Mutating a minibinder against bacterial inorganic pyrophosphatase

The surface this binder covered on bacterial inorganic pyrophosphatase took in a pair of strands, the loops around them and one face of a helix, mixing exposed hydrophobic side chains with charged ones.

Target sequence: MHPWHDLGPGRGTPRVVDAFIEIPRGGRVKYEVDGDTGLLRASRVLYGAIHYPANYGFIARTLDDDGDALDILVLAQEEVQPGALVSARVIGVMPMIDGGDVDDKVIAVMVGDPAFEVVRSLDDLPPYAMNEIMRFFGDDKAREEKEVRVAAPLGLDEAVRVVEQCCLAYDADRAARATAGRA

Starting binder, a helical design of 70 residues: SEIMVVLEVSLHRMRKALARGDEDGFNFFAGRFEAYAGMMLPEERNEEFLEAVREFERLRRAFAEQMARR

The binder's first helix ran from the target's A151 and I97, past the acidic D64, D65 and D104, to L168. Its second helix lay against the target's E158 and R161. All structures and binding effects here are model predictions, and experiments might show otherwise.

The first candidate carried E2Q and H12R. Binder E2 had touched the target's A151 and hydrogen-bonded to the A152 backbone, while H12 lay against V102 and hydrogen-bonded to D65. After these mutations, the binder showed a predicted loss in affinity relative to the start. Q2 kept the same contacts, and R12 formed salt bridges with target D65 and D101, so the contacts did not explain the loss.

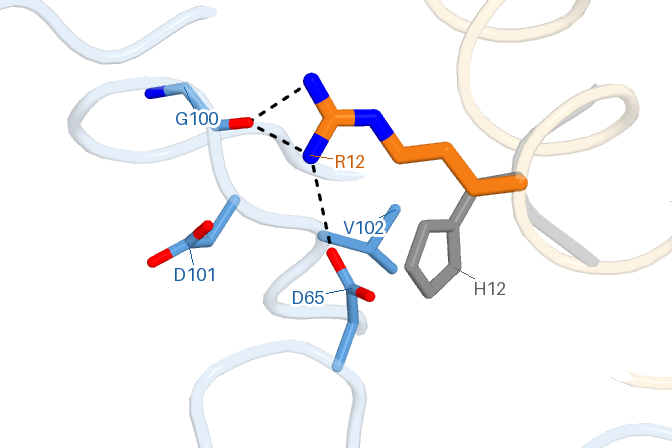
H12R beside target D65, G100, D101 and V102, with the old side chain gray, the new one orange and target residues blue. Dashes in these pictures mark polar contacts in a single prediction; only those that persist from model to model count as bonds in the text.

Next came D22E and R32Q. The binder's loop residue D22 had only grazed target Q165 and L168, and R32 had rested on L154 and paired with E158. Together they probably left the binder holding more tightly, by the model's estimate, and this became the best design so far. E22 reached target L168, plausibly through its extra methylene, and binder R13 gained a hydrogen bond to Q165. Q32 gave up the salt bridge, though neither mutation's share could be separated.

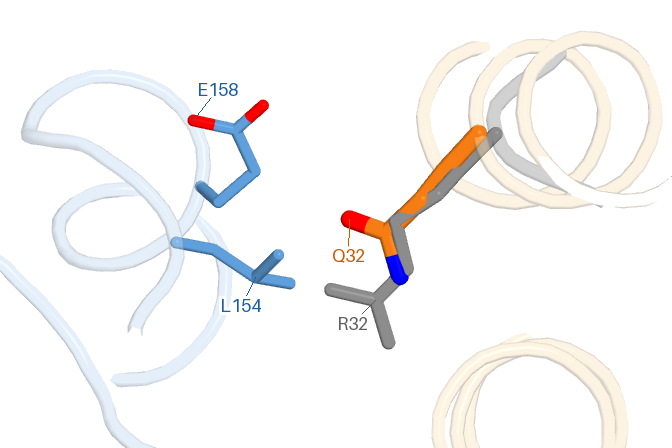
R32Q beside target L154 and E158.

V9F and F28Y replaced a valine against target I97 and V102 and a phenylalanine against D157, E158 and R161. Predicted affinity fell sharply relative to the best design so far. No reliable pose emerged; a ring may have been too bulky for the valine's place, though the added tyrosine hydroxyl could also have mattered.

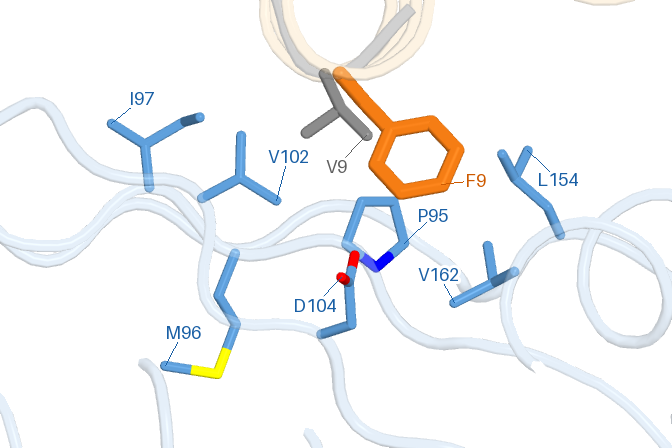
V9F among target residues including P95, I97, V102 and L154.

M4D and F29L changed a methionine that just brushed target R149 and a ring lying on R161 and V162. In terms of predicted binding, this was a large step backward. D4 made no lasting contact, and L29 kept R161 but lost V162, suggesting that leucine filled the site less well. Binder E2 also shifted toward target M134, and V5 left P95.

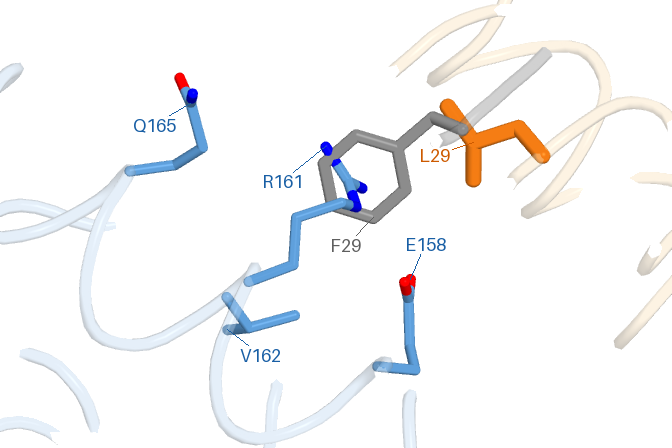
F29L beside target E158, R161, V162 and Q165.

F29L was then paired with Q32A, which trimmed a glutamine only lightly touching target L154 and E158. With these mutations, the modelled hold on the target loosened greatly. Neither new side chain kept a stable contact, and binder E2 and V5 shifted as before. Shrinking both probably left the second helix with too little to rest on.

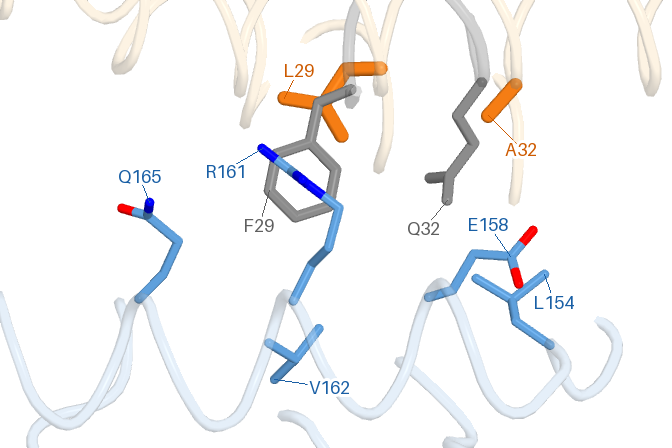
F29L and Q32A near target L154, E158, R161, V162 and Q165.

A17W and E22A altered an alanine at the edge of target Q165 and the glutamate on L168. Afterward, the binder showed a large predicted loss in affinity. W17 lay against Q165 and L168, but A22 lost its contact and binder F29 came off V162. The tryptophan may have propped the neighboring surfaces apart, or the glutamate may have been missed.

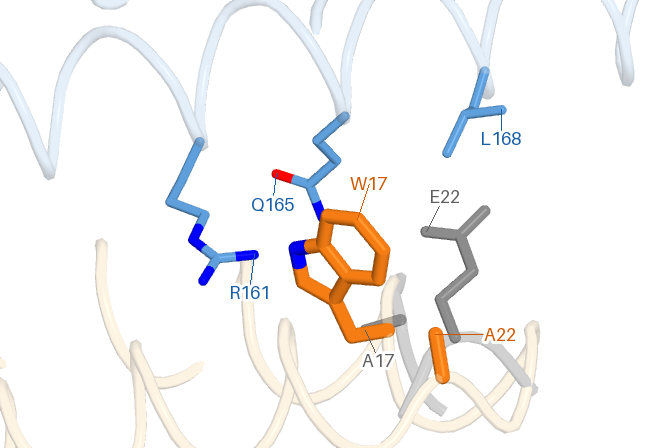
A17W and E22A near target R161, Q165 and L168.

R20E and F29P replaced an arginine now resting on target A169 and the ring on R161 and V162. The prediction was that they left the binder attached much less tightly. Both positions lost steady contact, and the shift at binder E2 and V5 recurred. Proline lacks a backbone amide hydrogen, so it may have distorted the second helix as well as removing the ring.

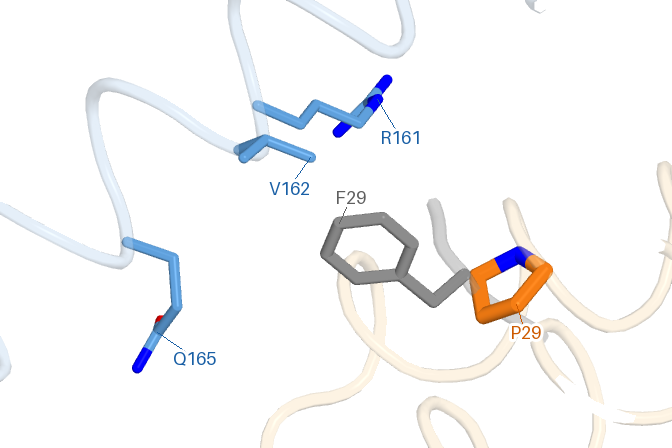
F29P beside target R161, V162 and Q165.

V5N changed a valine nestled among target P95, I97, R149, V150 and A151, while E22D shortened the side chain on L168. This variant's computed affinity decreased steeply. N5 hydrogen-bonded to target R149 and the V150 backbone but lost P95, D22 lost its contact, and binder R13 parted from D64. The new hydrogen bonds may not have repaid the cost of burying an amide in a largely nonpolar patch.

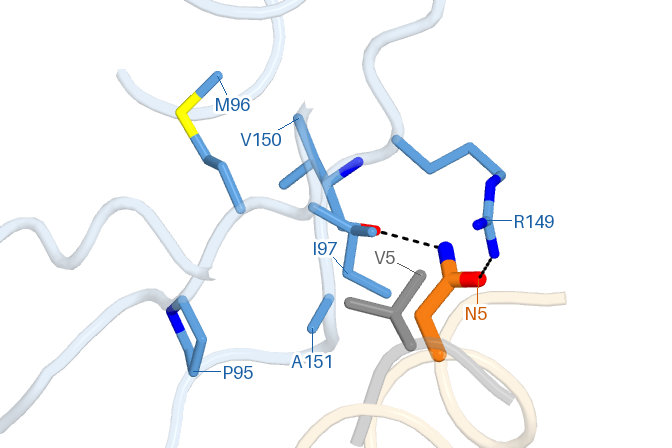
V5N among target P95, M96, I97, R149, V150 and A151.

E8Q and V9H changed a glutamate that touched target I97 and paired with R149, and the valine on I97 and V102. For predicted binding, this was a major step back. Q8 stayed on I97 but, being neutral, lost the salt bridge. H9 left the valine's partners for P95, L154 and a hydrogen bond to D104. As with phenylalanine, a ring perhaps fitted poorly here.

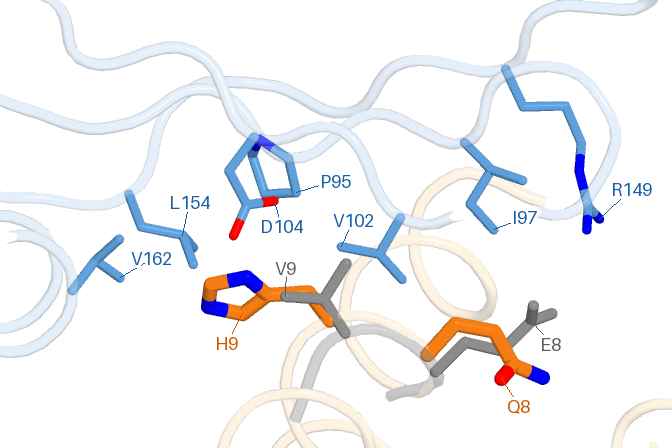
V9H and E8Q near target residues including I97, V102, D104 and R149.

E2K and R13F replaced the glutamate bonded to the target's A152 backbone and an arginine that bridged D64 and D104 and hydrogen-bonded to Q165. With this pair, the predicted hold weakened drastically. The model could not place the binder with confidence. Phenylalanine beside the target's carboxylates would supply neither charge nor hydrogen bonds, a likely cause, although E2K also reversed a charge.

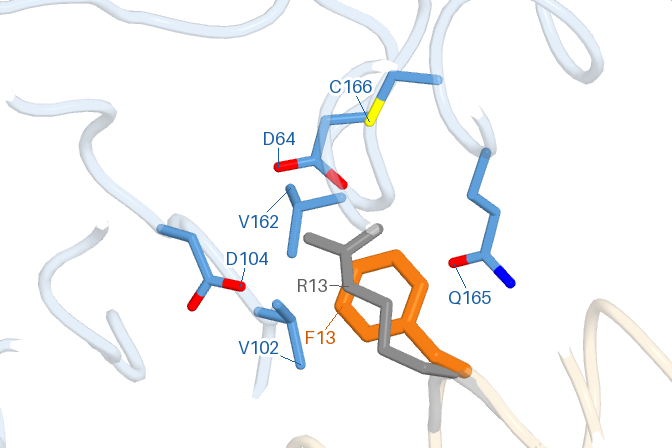
R13F, laid onto the earlier design's pose, near target D64, D104 and Q165.

R13F was also combined with H12I, at a histidine lying on target D65 and V102. After these mutations, computed affinity was far below that of the best design so far. Again there was no trustworthy pose, consistent with the target's acidic loops being a poor match for two hydrophobic side chains.

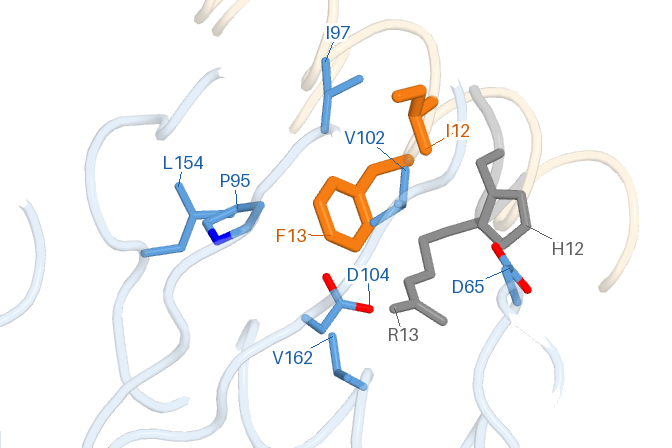
R13F and H12I near target residues including D65, V102 and D104.

E2R and K16L changed the glutamate at target A151 and A152 and a lysine resting on Q165. They probably left the binder gripping far less tightly in the model. R2 lay on target M134 and A152, L16 only skimmed D65, and binder R13 lost its hydrogen bonds to Q165. The first helix appeared to have shifted, at the expense of its ties to the target's helix.

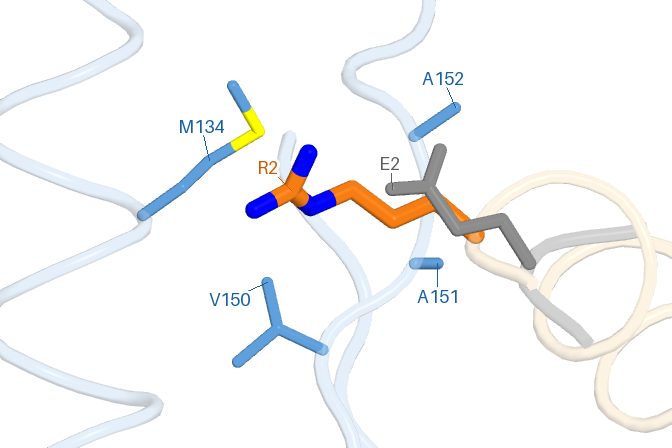
E2R beside target M134, V150, A151 and A152.

R20L replaced the arginine on target A169, and Q32R restored the original residue where glutamine had grazed L154 and E158. Predicted affinity increased, and this candidate became the best design so far. L20 packed on both L168 and A169, a nonpolar patch that should suit leucine. R32 regained L154 and its salt bridge with E158, and binder H12 hydrogen-bonded to D65 again. Either mutation, or both, could have supplied the gain.

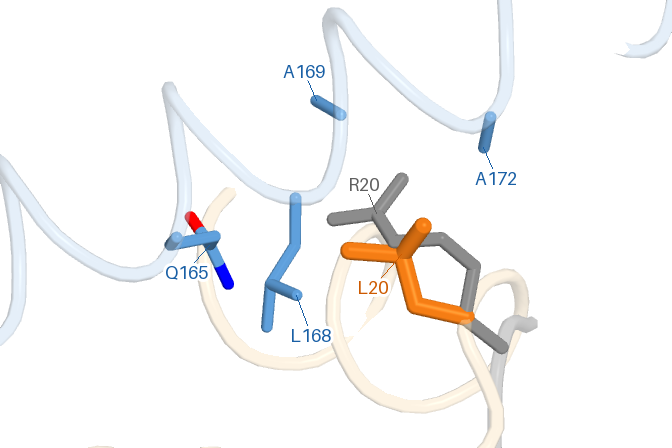
R20L beside target Q165, L168, A169 and A172.

On that new background, R13E and L20E changed the arginine between target D64 and D104 and the leucine on L168 and A169. In predicted binding, this was a severe step backward. No dependable pose was found. E13 would be expected to repel the aspartates, and E20 would put a carboxylate against a nonpolar surface.

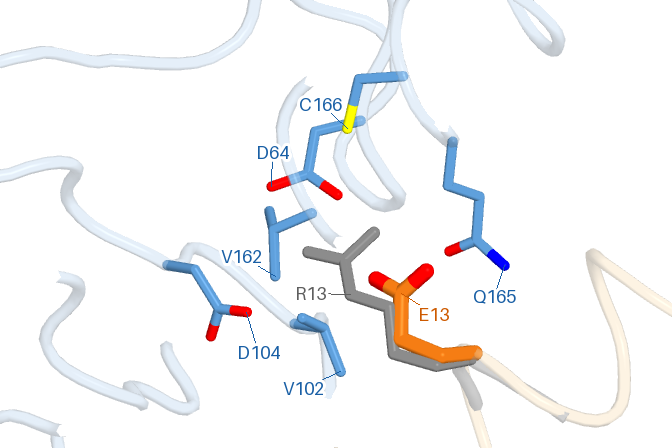
R13E, laid onto the earlier design's pose, near target D64, D104 and Q165.

E2R and F29Y altered the glutamate at target A151 and A152 and the ring on R161 and V162. With them, the modelled hold loosened relative to the best design so far. R2 kept A151 but lost the hydrogen bond to A152, and Y29 only brushed the target's helix. Even an added hydroxyl may have been enough to unseat the ring.

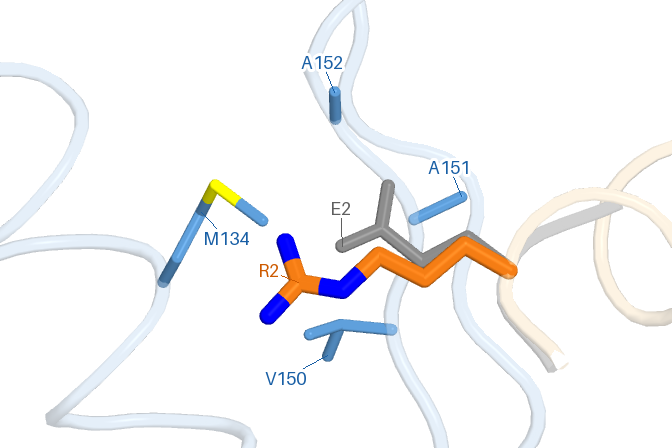
E2R beside target M134, V150, A151 and A152.

E8Y and F29D replaced the glutamate paired with target R149 and that same ring on R161 and V162. Afterward, the binder showed a large predicted loss in affinity. The pose was too uncertain to read, but tyrosine could not keep the salt bridge, and aspartate would offer little surface for packing.

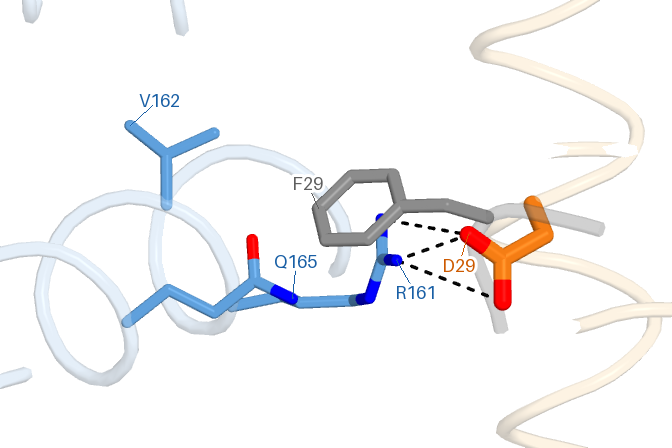
F29D beside target R161, V162 and Q165.

The best design overall was the one made by R20L and Q32R. It differed from the start only by R20L and D22E, yet its predicted binding was far better, and its interface was modelled with confidence.

Final sequence: SEIMVVLEVSLHRMRKALALGEEDGFNFFAGRFEAYAGMMLPEERNEEFLEAVREFERLRRAFAEQMARR

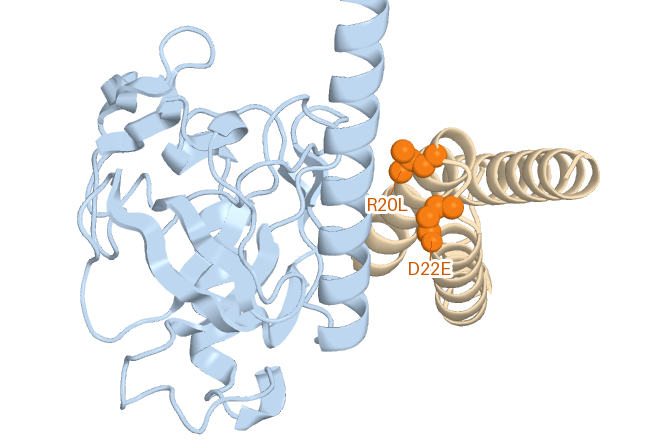
The whole final complex, with the target pale blue, the binder pale orange and the side chains that differ from the start as orange spheres.

Since mutations always came in pairs, the preferences at single positions are inferences. Along the binder's first helix, the predictions favor small hydrophobic residues, V5 and V9, on the patch around target I97, flanked by E8 pairing with R149 and E2 bonding to the A152 backbone. The target's acidic loops appear to want polar and basic partners, H12 at D65 and R13 at D64 and D104, with binder R13 and K16 also reaching Q165.

On the target's helix, the predictions favor binder L20 and E22 against L168, and F28 and F29 against R161. R32 pairs with target E158, although glutamine there was compatible with a predicted gain. They argue against rings at binder position 9, an amide at 5, loss of the negative charge at 8, hydrophobic or acidic residues at 13, glutamate at 20 and every replacement tried for F29. Extra salt bridges or hydrogen bonds did not by themselves ensure better predicted binding.